Scientist: How does a small helical binder hold on to a surface where long, positively charged side chains mingle with aromatic rings and small polar groups? That is the problem at this site on a DUF4224 domain-containing protein from Pseudomonas.

The target sequence is: MNTIEFLSHQEVCELTGARTKAGQIAVLARNGIRHTIKRTGWPCVVAAALVGGKEAVKESTGWQPRKAG

The starting minibinder, 94 residues long, is: SNAELRRRGKALFDRAKVLQDKIDALLEGHEDLFKKDEMETSDAFLNVFSKFSNYLDAGNYRAADRYAKEKGFEDLMDDTKVVLAAVEAAVAAQ

Computed backbone of the complex, before any changes:
Amino acid sequence: MNTIEFLSHQEVCELTGARTKAGQIAVLARNGIRHTIKRTGWPCVVAAALVGGKEAVKESTGWQPRKAG
Amino acid sequence: SNAELRRRGKALFDRAKVLQDKIDALLEGHEDLFKKDEMETSDAFLNVFSKFSNYLDAGNYRAADRYAKEKGFEDLMDDTKVVLAAVEAAVAAQ
Repeated sequence: MNTIEFLSHQEVCELTGARTKAGQIAVLARNGIRHTIKRTGWPCVVAAALVGGKEAVKESTGWQPRKAG
Repeated sequence: SNAELRRRGKALFDRAKVLQDKIDALLEGHEDLFKKDEMETSDAFLNVFSKFSNYLDAGNYRAADRYAKEKGFEDLMDDTKVVLAAVEAAVAAQ
């Protein structure tokens, strides 16, 4: 069974060096990185499109939930 | 039921999409006005919404619902609204 794995938003930011939708798409297109456009309009990058496959990417944000729930 | 999970997922998606678009617009012109905590909240929101939306696109509404609850996505959306208001106010003050 084949499982398609996509890069997270953070991974795409790291890959492209861009946080904006337009910036990410521009970098992916310029570098010929295979991607699709999601319903949100943001790019989706399949992990298999990258040399060496997907590496573990730690969530680097500082946000935490304020309440249990 | 699966139909209820789909309706809940779509409603949450629509609400989150509004926030995503506002973040993108502010990042395009005013990235420097985000304080560190505000950027961290925005990044967290975008990261969670991205994966949440992937579950919906795969038709896995149960996984989408479970993921949103596990990540506290509605609370994150509330915090994101506060961030957007603060950054929008900073833009207006320029």

Colleague: Polar groups give up water on entering an interface, so they need partners, and the shapes must fit as well. All the structures and binding outcomes we discuss are computed predictions, not measurements. Each candidate is made from the incumbent, the best design so far, and compared with it.

Scientist: What does L27K do in the binder's first helix?

Colleague: It is predicted to impair binding severely. L27 rests against target R19, whereas the mutant has no reliable placement on the target. Lysine probably brings an unwelcome positive charge beside that arginine.

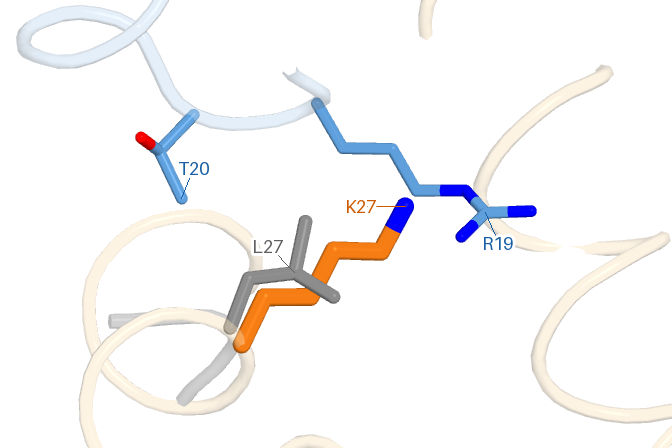
L27K is laid onto the earlier pose near target R19 and T20, with the old side chain gray, the new one orange and target residues blue. Each close-up shows one of several predicted models, with close polar atoms joined by dashes; the description keeps to bonds found in a majority of the models.

Scientist: And L76P, in helix 4?

Colleague: The modelled interface deteriorates sharply. L76 lies against target W63, and with proline the binding arrangement becomes uncertain. Proline lacks the backbone hydrogen that helices use for bonding, so it may disturb the helix as well as the packing.

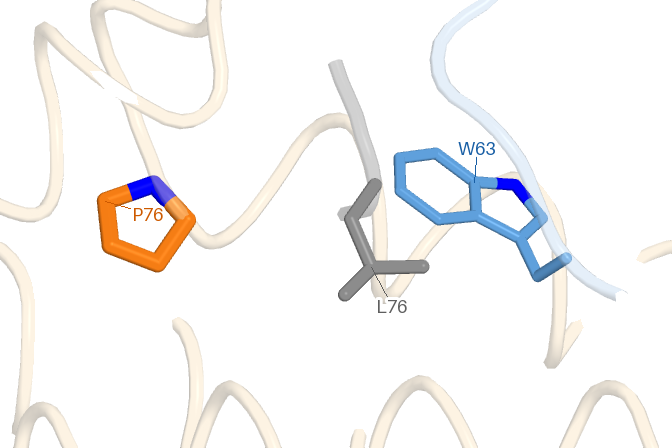
L76P is overlaid on the earlier pose beside target W63.

Scientist: How does N47Q fare in helix 2?

Colleague: It is about level by the score, so N47 stays. Asparagine touches target H9 and hydrogen-bonds to target E59 and the Q10 backbone. The longer glutamine keeps only the backbone bond, which suggests that the other contacts are dispensable.

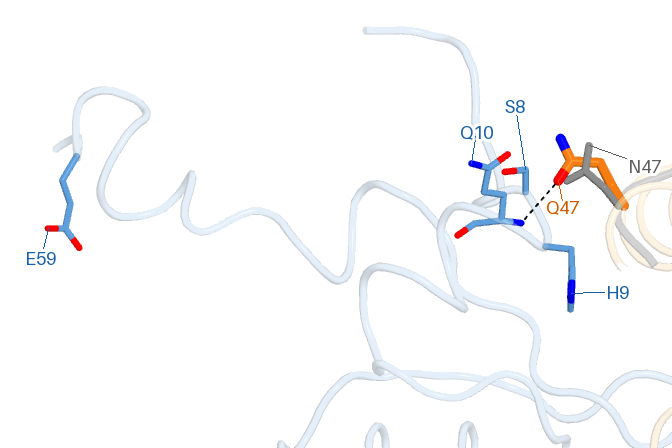
N47Q is shown with target S8, H9, Q10 and E59.

Scientist: What about T41V+A44E+N47Q, all in that helix?

Colleague: This candidate is predicted to destabilize the complex greatly. Binder T41 and A44 lie against target W63, with A44 also meeting T61, but the mutant cannot be placed reliably. Since N47Q alone is tolerated, suspicion falls on the other two, perhaps on a charged glutamate crowding alanine's space.

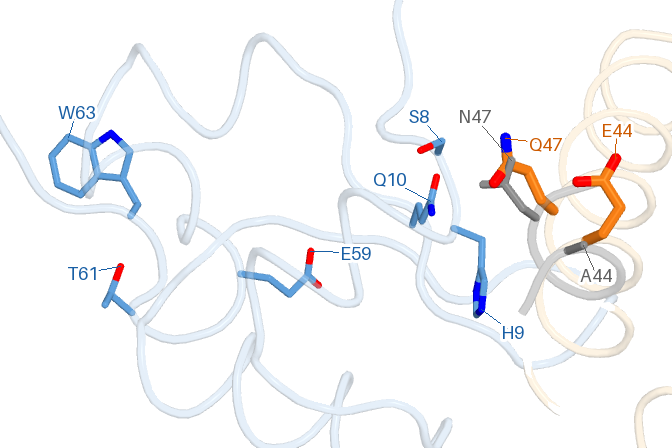
N47Q and A44E appear with target S8, H9, Q10, E59, T61 and W63.

Scientist: What happens with Q20W in helix 1?

Colleague: It is far inferior by the score. Q20 sits against target W42, and no dependable complex emerges with tryptophan. Aromatic rings can stack, but this one may simply lack room.

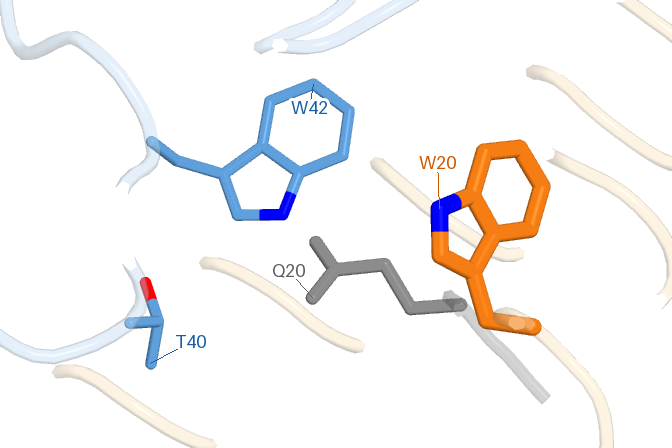
Q20W is shown beside target T40 and W42.

Scientist: And D75E in helix 4?

Colleague: The modelled interface improves, making this the incumbent. Neither acid contacts the target steadily, although binder N47 gains packing against target Q10. The contacts do not really explain the benefit.

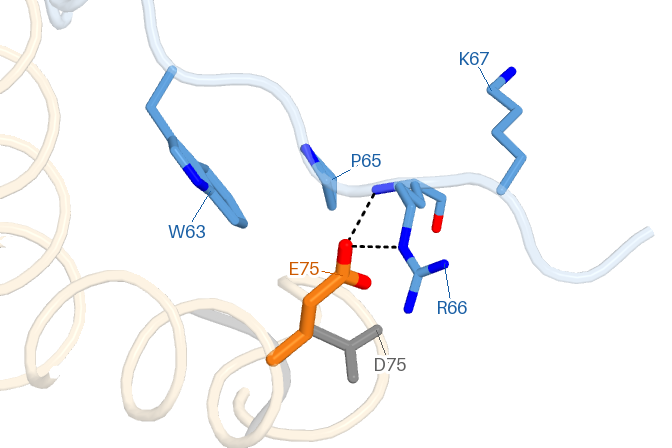
D75E appears with target W63, P65, R66 and K67.

Scientist: From there, what does E40Y+T41F+E75F do?

Colleague: It is predicted to impair binding greatly. None of these positions, in helices 2 and 4, holds a steady target contact in the new incumbent, and the mutant's placement is uncertain. Exposed aromatic rings might be costly, but the contacts offer no explanation.

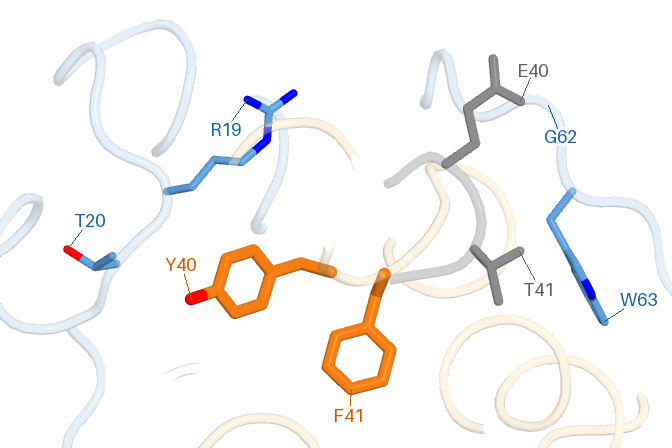
T41F and E40Y are laid onto the earlier pose near target R19, T20, G62 and W63.

Scientist: How about F49Y+E75I+D79E, again in helices 2 and 4?

Colleague: That candidate is inferior by the score. Y49 meets target T40 as phenylalanine does, while positions 75 and 79 remain without steady partners. Elsewhere, binder D21 and D24 gain contacts with target K21, and binder L46 with target W42. However, binder K17 loses its hold on target T40, and binder S50 its backbone hydrogen bond to target K38. No single mutation can be blamed.

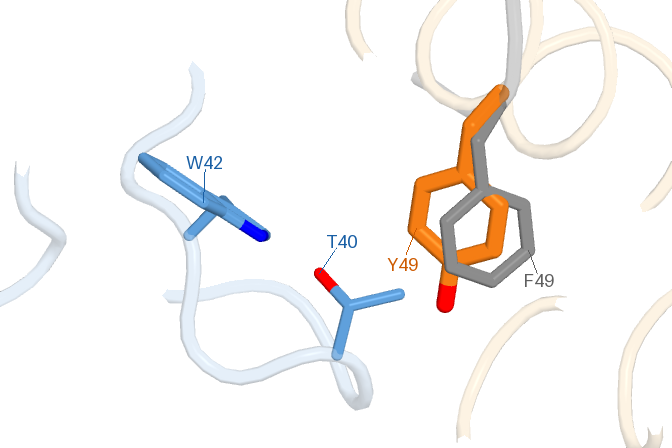
F49Y is shown with target T40 and W42.

Scientist: And E75W alone?

Colleague: The modelled interface deteriorates badly. E75 has no steady partner to lose, yet tryptophan leaves the binding arrangement unresolved. Every candidate with a hydrophobic residue here has fallen behind, hinting that the position prefers a polar one.

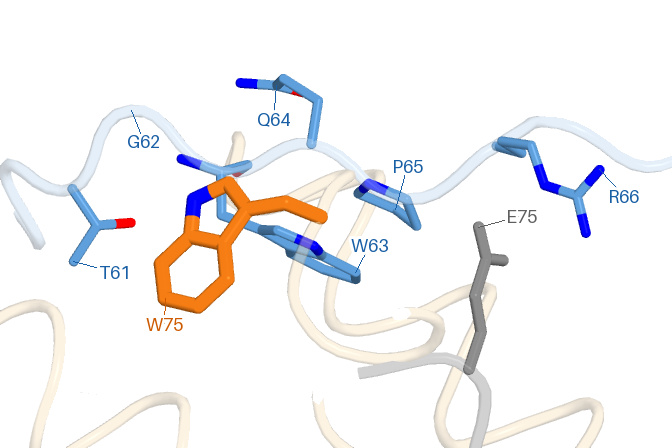
E75W is overlaid on the earlier pose alongside target T61 through R66.

Scientist: What does S53N change in helix 2?

Colleague: Predicted binding is essentially unchanged, and S53 stays. Serine hydrogen-bonds to target K38, whereas asparagine only grazes target K38, R39 and T40. Binder D57 gains a salt bridge to K38, perhaps offsetting that loss and others at binder K17, F49 and S50.

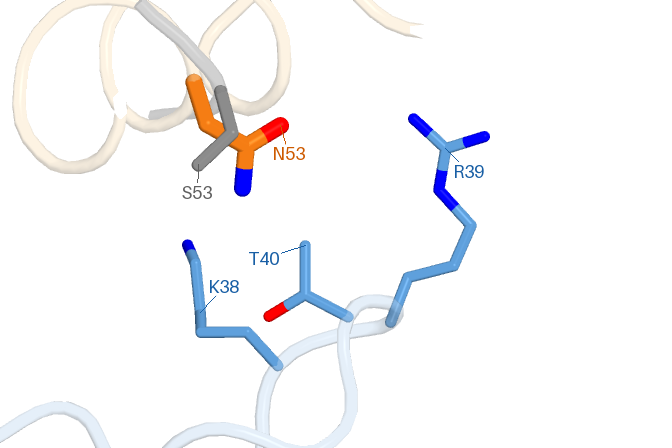
S53N appears with target K38, R39 and T40.

Scientist: What about K17L+L46H+F49T, across helices 1 and 2?

Colleague: It is predicted to destabilize the complex severely. Binder K17 and F49 both lean on target T40, K17 also bonding to its backbone, while binder L46 meets target H9. The mutant has no trustworthy placement. Making two hydrophobic contacts polar is a plausible cause, though the mutations are not separated.

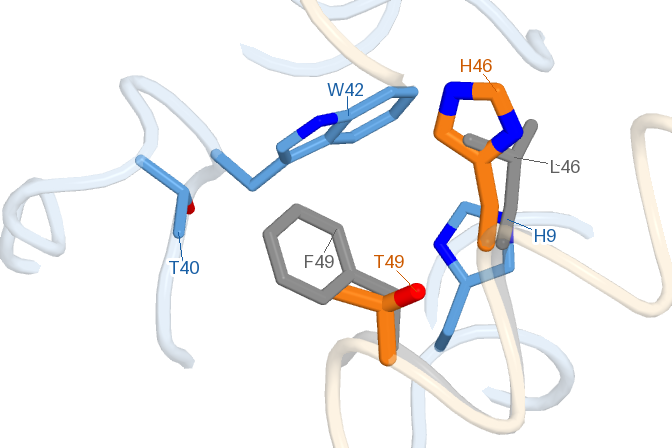
L46H and F49T are shown with target H9, T40 and W42.

Scientist: And K10E in helix 1?

Colleague: It is predicted to improve binding greatly and becomes the incumbent. K10 has no steady partner, but E10 forms a salt bridge with target R39. Reversing the charge probably turns an unhelpful neighbour of that arginine into an attractive one.

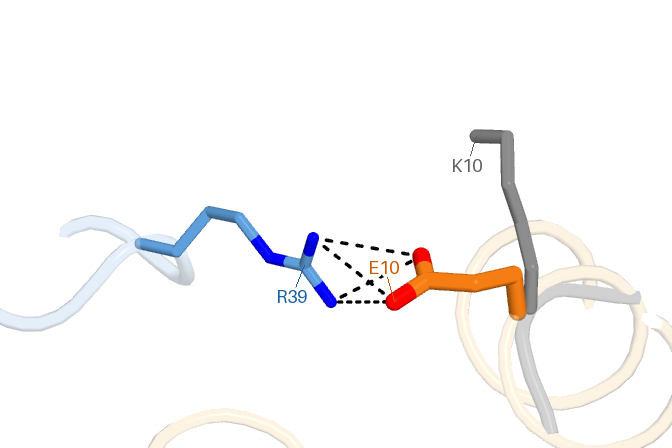
K10E is shown beside target R39.

Scientist: How does Q20S+K51R+E75K compare?

Colleague: It is superior by the score, and all three mutations carry forward. In helix 1, S20 hydrogen-bonds to target W42, where glutamine only packs. Positions 51 and 75 have no steady contact before or after. Binder D21 gains a salt bridge to target K21, and binder D24 packs against that lysine. Against this, binder K17 nears the same positive charge and loses its bond to target T40, while binder N47 and S50 also shed contacts. A small serine may let the helix settle differently, but the credit belongs to the combination.

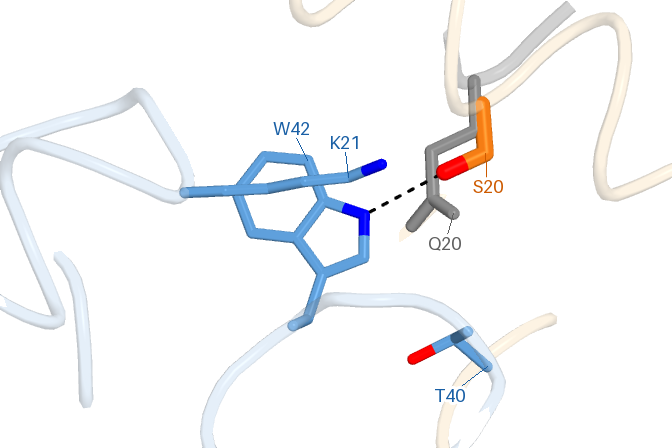
Q20S appears with target K21, T40 and W42.

Scientist: What follows from F13T+E31W+S53L, in helices 1 and 2?

Colleague: The modelled interface deteriorates markedly. Binder F13 lies across target R39 and T40, while threonine hardly reaches R39. W31 gives up the glutamate's salt bridge to target R19, and L53, like serine, only brushes the target. Lost packing and lost charge pairing could both contribute.

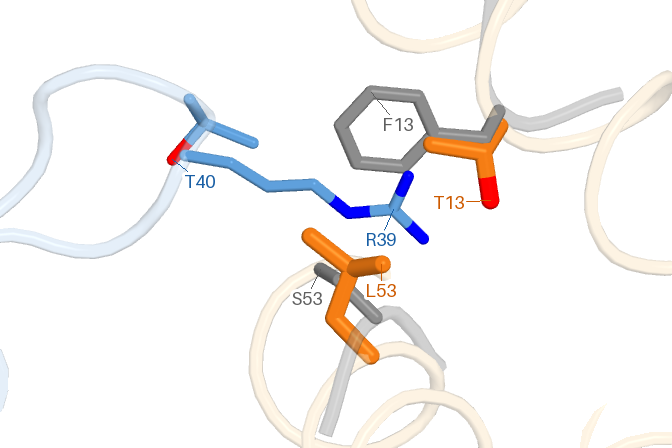
F13T and S53L are shown with target R39 and T40.

Scientist: And K17S+D24G+R51W, in the same helices?

Colleague: By the score it is far inferior. In the incumbent, K17 touches target T40, D24 engages target K21 and W42, and R51 has no steady partner. The mutant yields no reliable complex. Glycine could remove contacts and loosen helix 1, though the other mutations may matter too.

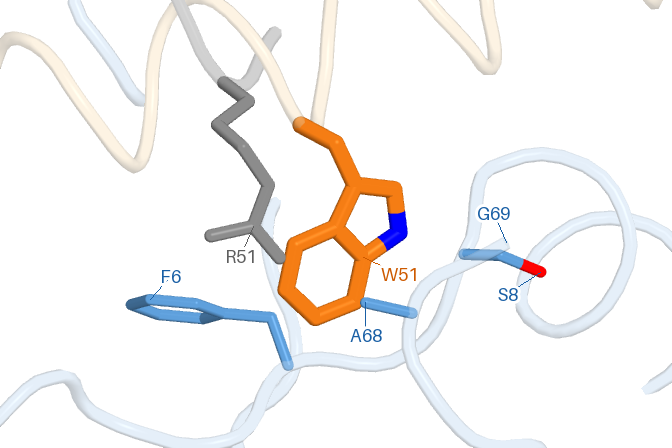
R51W appears with target F6, S8, A68 and G69.

Scientist: What does L46F do in helix 2?

Colleague: The modelled interface holds about steady, so L46 remains. Either side chain nestles against target H9 and W42, suggesting room for a larger hydrophobic group. Binder L27 loses contact with target R19, with no evident net cost.

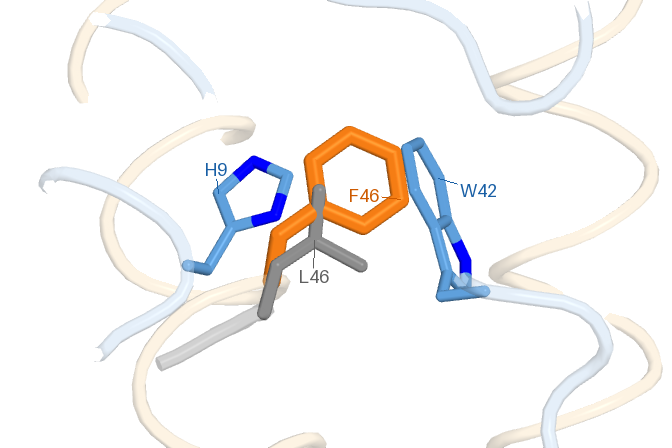
L46F is shown with target H9 and W42.

Scientist: How about D24A in helix 1?

Colleague: It is predicted to impair binding substantially. Alanine still touches target W42 but loses the aspartate's packing against target K21 and its hydrogen bond to that backbone. Binder L27 also leaves target R19, and binder E28 loses its bond to target T20. A new bond from binder N54 to target K38 does not compensate. D24 probably anchors this stretch of helix.

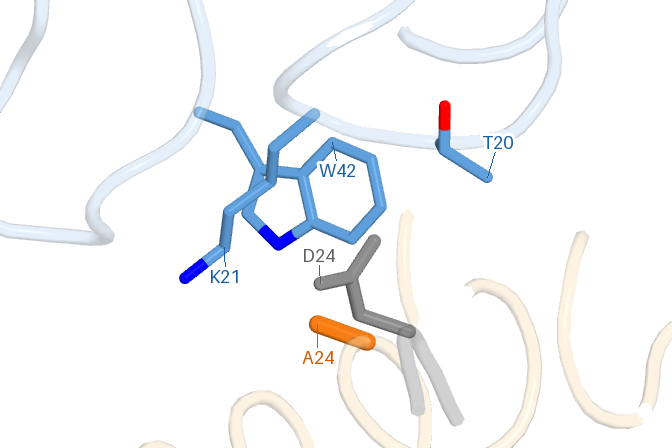
D24A appears with target T20, K21 and W42.

Scientist: And F49Y by itself, in helix 2?

Colleague: It roughly ties by the score, and F49 stays. Both rings rest on target T40, although binder K17 moves away from target T40 and K21. The added hydroxyl seems tolerated in this background.

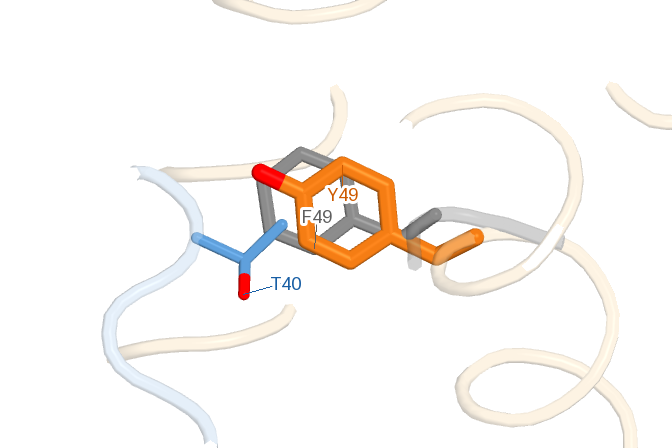
F49Y is shown beside target T40.

Scientist: Which design is best overall?

Colleague: The one carrying K10E+Q20S+K51R+D75K relative to the start. It is far superior to the start by the score, and its interface is predicted with confidence.

Its sequence is: SNAELRRRGEALFDRAKVLSDKIDALLEGHEDLFKKDEMETSDAFLNVFSRFSNYLDAGNYRAADRYAKEKGFEKLMDDTKVVLAAVEAAVAAQ

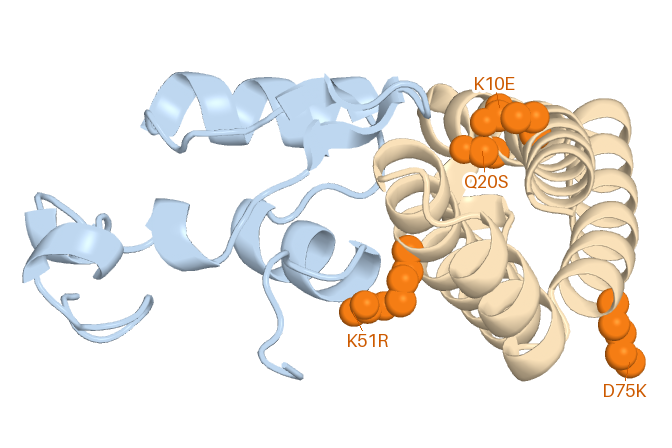
The whole final complex shows the target in pale blue and the binder in pale orange, with side chains that differ from the start as orange spheres.

Scientist: So what does this target want from a binder?

Colleague: The predictions favor acids on helices 1 and 2 facing the target's positive charges. Binder E10 and D57 pair with target R39, D57 also with target K38, binder E31 and D43 with target R19, and binder D21 with target K21. Of these pairings, only E10's is supported by a single mutation. Binder D24 also appears important, through its hold on target K21 and its backbone.

Between the charges, they favor hydrophobic packing: binder F13 against target R39 and T40, leucine at 27 against R19, leucine or phenylalanine at 46 against H9 and W42, and phenylalanine or tyrosine at 49 against T40. A modestly sized polar residue suits binder position 20, either amide suits 47, and 75 seems to accept either charge.

They disfavor lysine at binder positions 10 and 27 near the target's arginines, tryptophan at 20 or 75, proline at 76, and trimming away the aspartate at 24.